Side-chain edits in a minibinder for a CENP-V/GFA domain

The starting design is a helical minibinder of 82 residues that sits against the strands, loops and helices of a CENP-V/GFA domain-containing protein from Rhodobacterales. All structures and binding effects described here are computed predictions, not measurements.

The target sequence, which may be one domain of the protein: MVRGGCLCGGVTFELTGALRNSVACHCIQCRKTSGHYVSATQVGPEQLLLTRQDSLQWYQSSPVAARGFCNICGSSLFWRHDGDNGATSVMSGTLDAPTGIATEKHIFVADKGDYYTIADGLPQQGQ

The starting binder sequence: GSGGPPSRFERYLYREFRRQYRRLRRENARNGNLSDEEVMRDAFRAAANAGDLDFYAEDEERQERFFRRIQRALRTGSREFQ

Computed backbone of the complex, before any changes:
Amino acid sequence: MVRGGCLCGGVTFELTGALRNSVACHCIQCRKTSGHYVSATQVGPEQLLLTRQDSLQWYQSSPVAARGFCNICGSSLFWRHDGDNGATSVMSGTLDAPTGIATEKHIFVADKGDYYTIADGLPQQGQ
Amino acid sequence: GSGGPPSRFERYLYREFRRQYRRLRRENARNGNLSDEEVMRDAFRAAANAGDLDFYAEDEERQERFFRRIQRALRTGSREFQ
């Protein structure tokens, strides 16, 4: 079990079961919601327990996807889509150590900000 | 989704892909030298960005299977995503 939450404690949660390694996303929406890029794991609905959600708010980022954030401290926490499996992406930076996971690849590198380089040698996908 | 009826999210992605493809094809005809395959791939990326679906696309094999399905639907005029 891995715990996590936002900066102020208005949102807290637990993740159960095996966590897959984190994926770094450089898409425009990830950059604007975080101020850089994000790395996230992804869990099924039975793996995520919200233990506090007083300040959890959802922004409908498109007709088919939404992003969860803390409306007090601004922390970006979650991503969901209207897909078949009900999966939630959890921003790995919101997890308490030890997480037991590592970032394994970069996606949407074609949308990377111009102010940084990726030099960790991990696989990169343009989208 | 593979082989089953498309989800609401897959219908959205296909509709957005068609919109982006029409736009990018016009731009390419005016100012570009991209192949039609390259234009379709750019349209797919633009559609995924517009839909905020980047984390769905993290599996490269699933992404490629879905891309080929929507590409075929576009070329054949299939209504499977409607």

The binder's first helix lies by the target's Pro63 and Val64, and its second runs past Phe108 and Asp111. A loop next to the target's Ser61 and Arg67 leads into the third helix, which rests against several strands, while the fourth helix meets the target's C-terminal tail. Each candidate is one edit to the parent, meaning the best design so far.

We begin with glutamate 58 to aspartate, in the binder's third helix. The glutamate forms a salt bridge with the target's Arg20, touches Val23 and hydrogen-bonds to Lys105 through its own backbone. Predicted binding is essentially unaffected, so the starting design remains the parent. Aspartate keeps all these contacts, suggesting that a shorter acid reaches far enough.

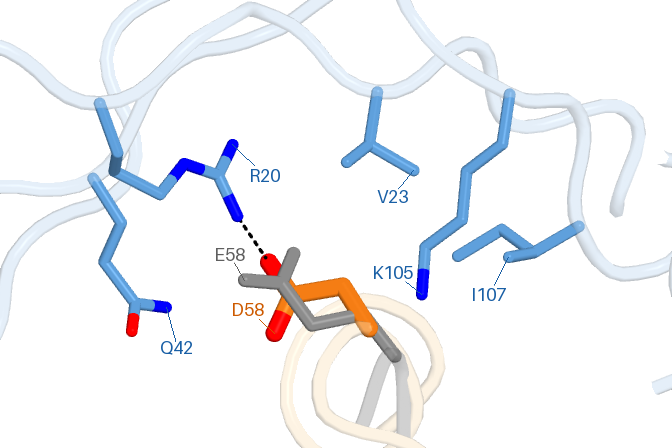
Glutamate 58 to aspartate, with the old side chain gray, the new one orange, and target residues including Arg20, Val23 and Lys105 blue. Here and below, any dashes link polar atoms that lie close in one sampled model; only those that persist from model to model count as bonds in the text.

Phenylalanine 9 to isoleucine replaces a first-helix ring that rests on the target's His81. This candidate's computed affinity is higher than the parent's, and the edit is carried forward. Isoleucine meets the target's Val64 and Asp82 instead, so a compact, branched side chain may fit this spot better. Farther away, the binder's Arg45 settles against Asp111, and its Gln63 gains a hydrogen bond to Gln127.

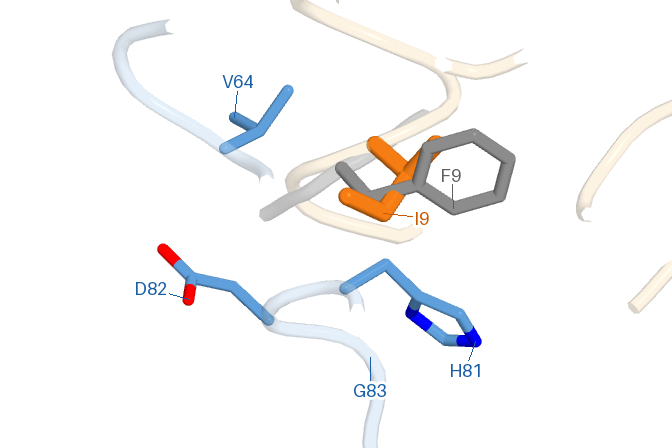
Phenylalanine 9 to isoleucine, beside the target's Val64, His81 and Asp82.

Glycine 51 to leucine adds a side chain at the end of the second helix, where the binder's backbone hydrogen-bonds to the target's Ser62. In the model, this makes the binder neither more nor less potent at binding, and glycine stays. Leucine keeps the bond and leans on Ser62, but a small polar residue probably offers it little hydrophobic surface.

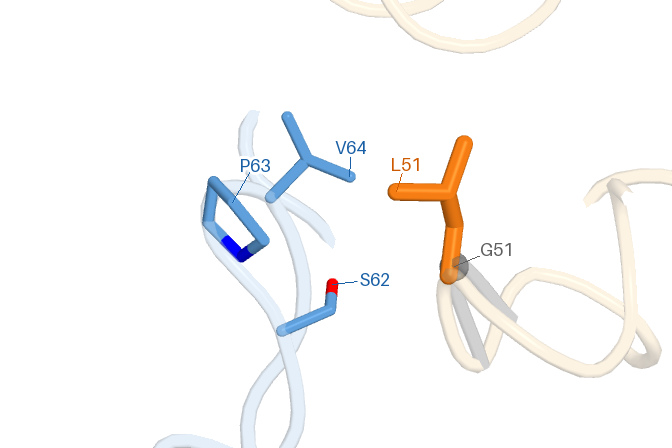
Glycine 51 to leucine, near the target's Ser62, Pro63 and Val64.

Glutamate 58 to leucine swaps the acid paired with the target's Arg20 for a hydrocarbon. Predicted affinity decreases relative to the parent, and the edit is dropped. The backbone bond to Lys105 survives, but the salt bridge is gone. The cost may come from losing the charge, or from placing a greasy group among charged neighbors.

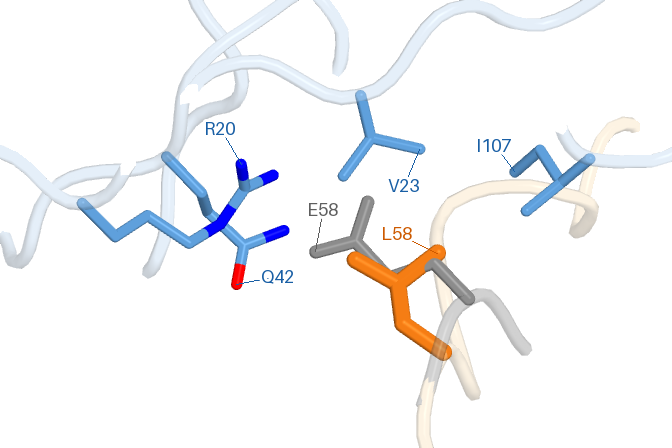
Glutamate 58 to leucine, with the target's Arg20, Val23, Gln42 and Ile107.

Phenylalanine 55 to histidine alters a third-helix ring nestled among the target's Cys25, Cys30, Val38, Ala40, Trp79 and Ser89. With histidine in place, the modelled complex is about as tight as before, so the parent stands. The new ring still touches Cys30, Trp79 and Ser89 but leaves the others. It hydrogen-bonds to Ser89, its backbone bonds to Gln42, and the binder's Glu58 picks up contact with Val23. These gains plausibly offset the lost hydrophobic packing.

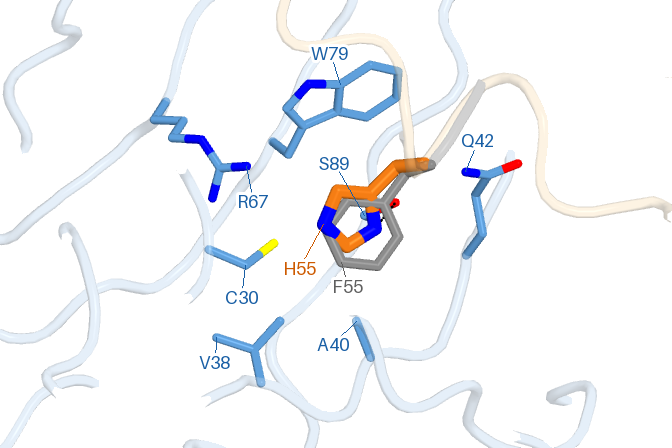
Phenylalanine 55 to histidine, among target residues including Cys30, Gln42, Trp79 and Ser89.

Next comes alanine 57 to methionine, at a third-helix position that only grazes the target's Phe108. Binding is predicted to be enhanced, and this candidate becomes the parent. Methionine makes no lasting contact with the target, and the binder's Gln63 merely shifts its hydrogen bond to the backbone of Gln127. The contacts do not explain the gain.

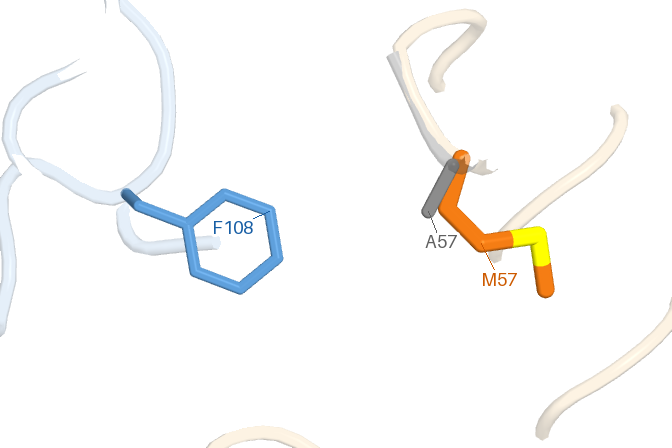
Alanine 57 to methionine, near the target's Phe108.

Aspartate 52 to glycine removes a side chain from the loop between the second and third helices. The aspartate forms a salt bridge with the target's Arg67, hydrogen-bonds to Ser61 and lies against Gln29 and Ala65. The variant's expected affinity is lower than the parent's, so aspartate stays. Glycine keeps only a backbone hydrogen bond to the target's Trp79. A new contact between the binder's Asn49 and Ile28 apparently cannot make up for the missing polar interactions.

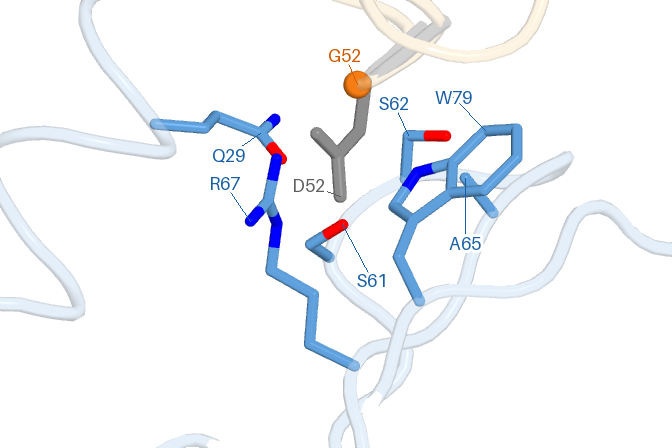
Aspartate 52 to glycine, with the target's Gln29, Ser61, Arg67 and Trp79.

Asparagine 49 to tryptophan enlarges a second-helix residue whose side chain hydrogen-bonds to the target's Asp111 and whose backbone bonds to Gln29. The edit is predicted to render the binder less potent at binding, and it is set aside. Tryptophan lies against Ile28 and Gln29 and adds a hydrogen bond to the latter, but gives up the bond to Asp111. The binder's Arg45 also loses its packing against Phe108, Ala110 and Asp111, so the bulky ring seems to disturb more than it adds.

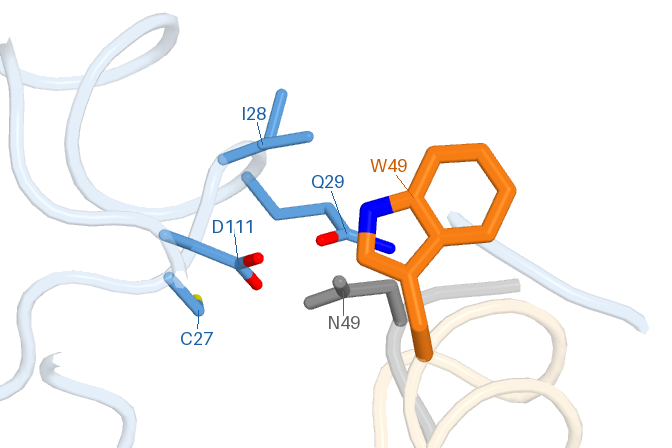
Asparagine 49 to tryptophan, beside the target's Ile28, Gln29 and Asp111.

Glutamate 58 to threonine puts a small, neutral, polar residue in place of the salt-bridge partner of the target's Arg20. Computed affinity is roughly maintained, and the parent is kept. Like leucine, threonine retains only the backbone bond to Lys105, which suggests that polarity matters more here than the bridge itself. Shifts elsewhere may also compensate: the binder's Phe44 reaches Gln127 and its Phe55 backbone bonds to Gln42, although its Arg45 packs less against Asp111.

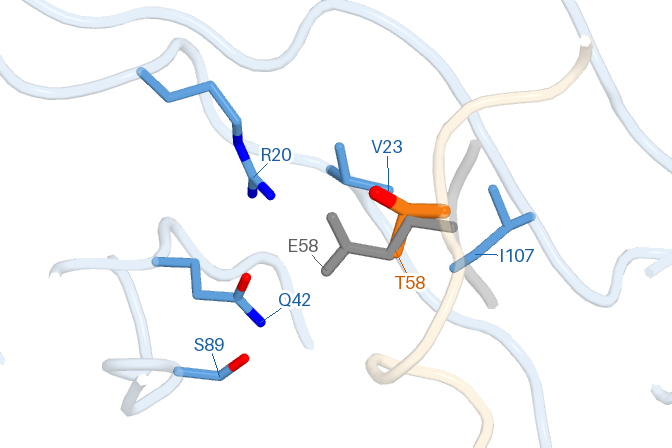
Glutamate 58 to threonine, near the target's Arg20, Val23 and Gln42.

Alanine 50 to glutamate adds a charge in the second helix, at a position that just brushes the target's Gln29, Ser61 and Ser62. When it is introduced, the predicted complex is about as tight as the parent's, and alanine stays. Glutamate engages those residues no more than alanine does, which probably accounts for the result. The binder's Phe55 gains a backbone bond to Gln42, without evident benefit.

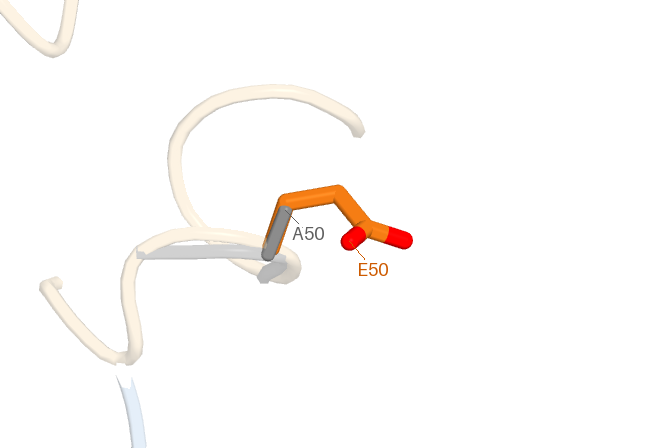
Alanine 50 to glutamate, with no target residue close enough to be drawn.

Aspartate 54 to alanine trims a third-helix residue lying against the target's Cys25, Cys27 and Phe108. Modelled binding is enhanced, and the edit joins Ile9 and Met57 in the parent. Alanine still touches Cys27 and Phe108. Burying a carboxylate against sulfur and an aromatic ring, without a positive partner, is generally costly, so a methyl group likely suits this patch better. Elsewhere, the binder's Phe44 meets Gln127 and its Asn49 meets Ile28, while its Asp52 packs less against Arg67 but keeps the salt bridge.

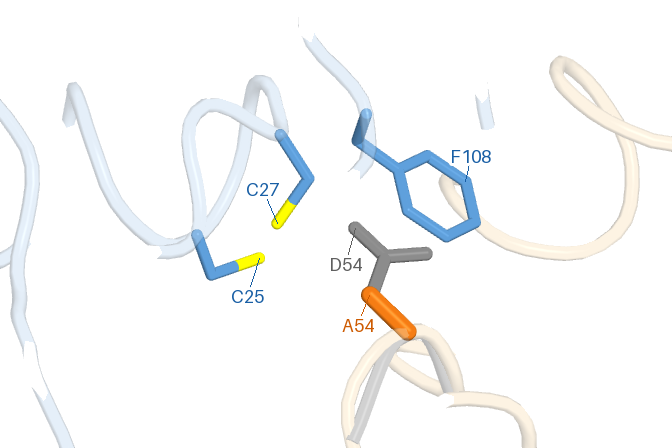
Aspartate 54 to alanine, against the target's Cys25, Cys27 and Phe108.

Aspartate 52 to tyrosine puts a large ring at the loop position that bonds to the target's Ser61 and Arg67. Predicted affinity is far lower than the parent's, and the edit is discarded. Tyrosine touches Gln29, Ser61 and Ser62 and keeps the backbone bond to Trp79, but makes neither the salt bridge nor the Ser61 hydrogen bond. The binder's Phe44, Arg45 and Asn49 lose contacts too, hinting that the ring also unsettles the second helix.

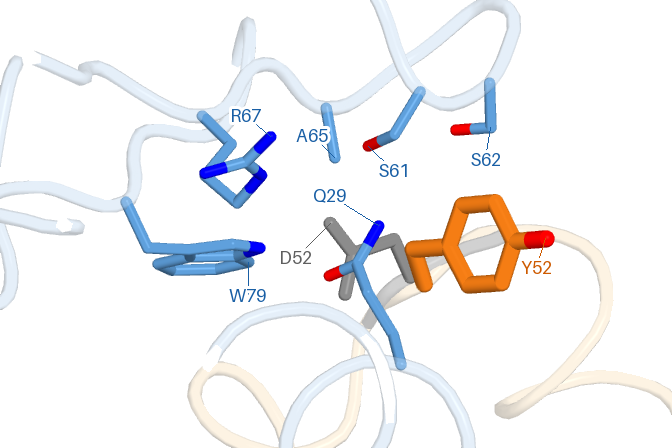
Aspartate 52 to tyrosine, with the target's Gln29, Ser61, Ser62 and Arg67.

Glutamate 60 to valine changes a fourth-helix residue resting on the target's Gln125. This leaves the binder's expected binding strength about where it was, and the parent is unchanged. Valine rests on Gln125 too, so that contact does not appear to need an acid.

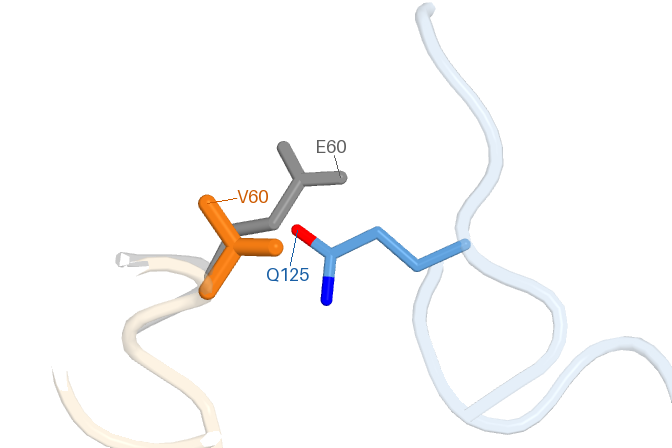
Glutamate 60 to valine, beside the target's Gln125.

Tyrosine 12 to tryptophan widens the first-helix ring that covers the target's Pro63 and Val64. Affinity is about maintained in the prediction, and tyrosine stays. Tryptophan covers the same residues, suggesting that tyrosine already uses the hydrophobic surface on offer.

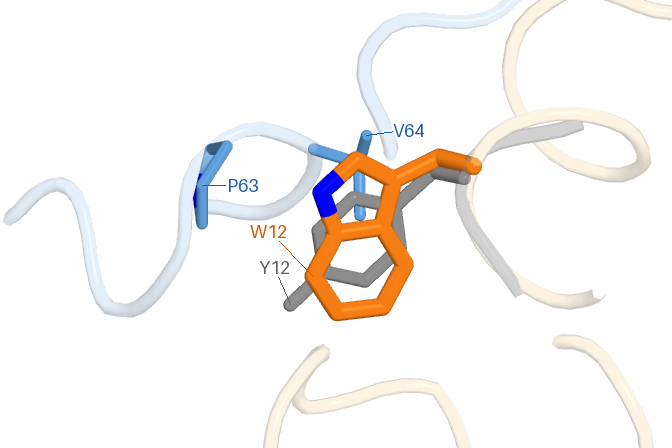
Tyrosine 12 to tryptophan, by the target's Pro63 and Val64.

Aspartate 52 to phenylalanine replaces the loop's partner for the target's Ser61 and Arg67 with a wholly nonpolar ring. With this edit, the computed complex is far weaker, and the parent is retained. Phenylalanine makes the same contacts as tyrosine and lacks the same polar bonds. The binder's Phe44 leaves Gln127, while its Gln63 gains a hydrogen bond there. Both rings cost more than glycine does against its own parent, so bulk probably adds to the penalty for losing the acid.

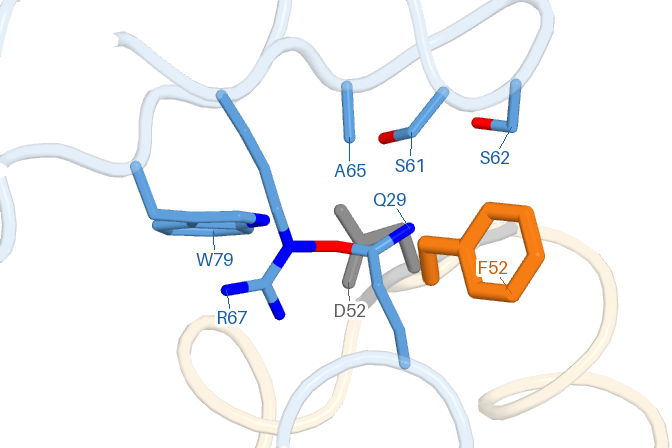
Aspartate 52 to phenylalanine, near the target's Gln29, Ser61, Ser62 and Arg67.

Alanine 50 to threonine brings a hydroxyl to the second-helix position that skims the target's Gln29, Ser61 and Ser62. Predicted binding is largely unaffected, and alanine stays. Like glutamate, threonine hardly reaches these residues, consistent with a position on the fringe of the interface.

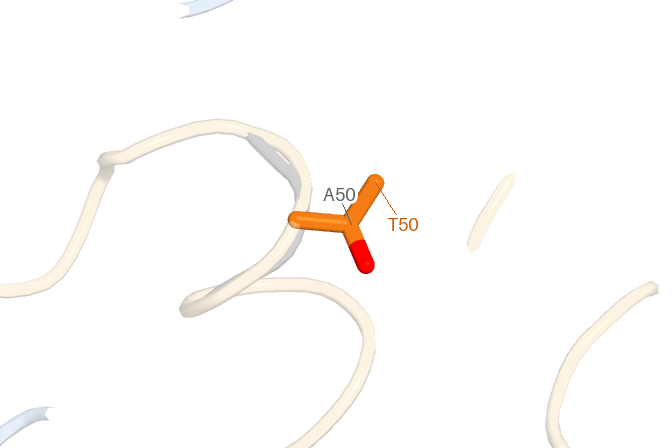
Alanine 50 to threonine, with no target residue near enough to appear.

Glutamate 60 to lysine reverses the charge of the fourth-helix residue touching the target's Gln125. The variant's modelled affinity is about the same as the parent's, so it is not carried forward. Lysine keeps the contact, as valine does, and the site seems indifferent to charge.

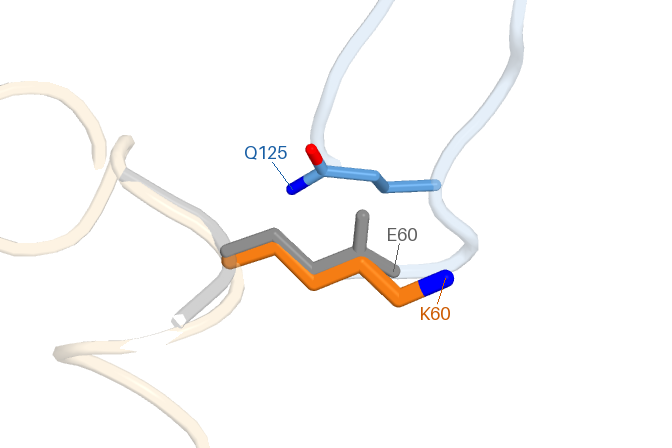
Glutamate 60 to lysine, next to the target's Gln125.

The best design in the series combines phenylalanine 9 to isoleucine, alanine 57 to methionine and aspartate 54 to alanine. It is predicted to bind far better than the starting design, and its interface is modelled with confidence.

Its sequence: GSGGPPSRIERYLYREFRRQYRRLRRENARNGNLSDEEVMRDAFRAAANAGDLAFYMEDEERQERFFRRIQRALRTGSREFQ

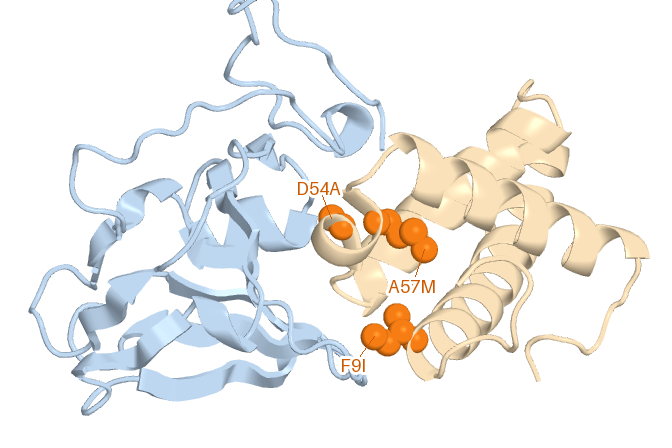
The whole final complex, with the target pale blue, the binder pale orange, and the binder's edited Ile9, Ala54 and Met57 side chains as orange spheres.

Above all, the predictions favor aspartate at binder position 52, where a short acid can pair with the target's Arg67 and hydrogen-bond to Ser61. Just along the chain the preference reverses, and position 54 does better with a small nonpolar residue against the target's Cys27 and Phe108. Isoleucine is favored over phenylalanine at position 9, beside the target's Val64, and methionine over alanine at 57, for reasons the contacts leave open. Asparagine at 49 is worth keeping, as it engages the target's Asp111 alongside the binder's Arg45.

Other binder positions allow more choice. Position 55 accepts phenylalanine or histidine in the pocket by the target's Trp79, position 12 accepts tyrosine or tryptophan, and position 58 accepts the polar residues tried, charged or not. The edits at 50, 51 and 60 make little predicted difference. The predictions argue against leucine at 58, tryptophan at 49, aspartate at 54 and, most strongly, trading the aspartate at 52 for an aromatic ring.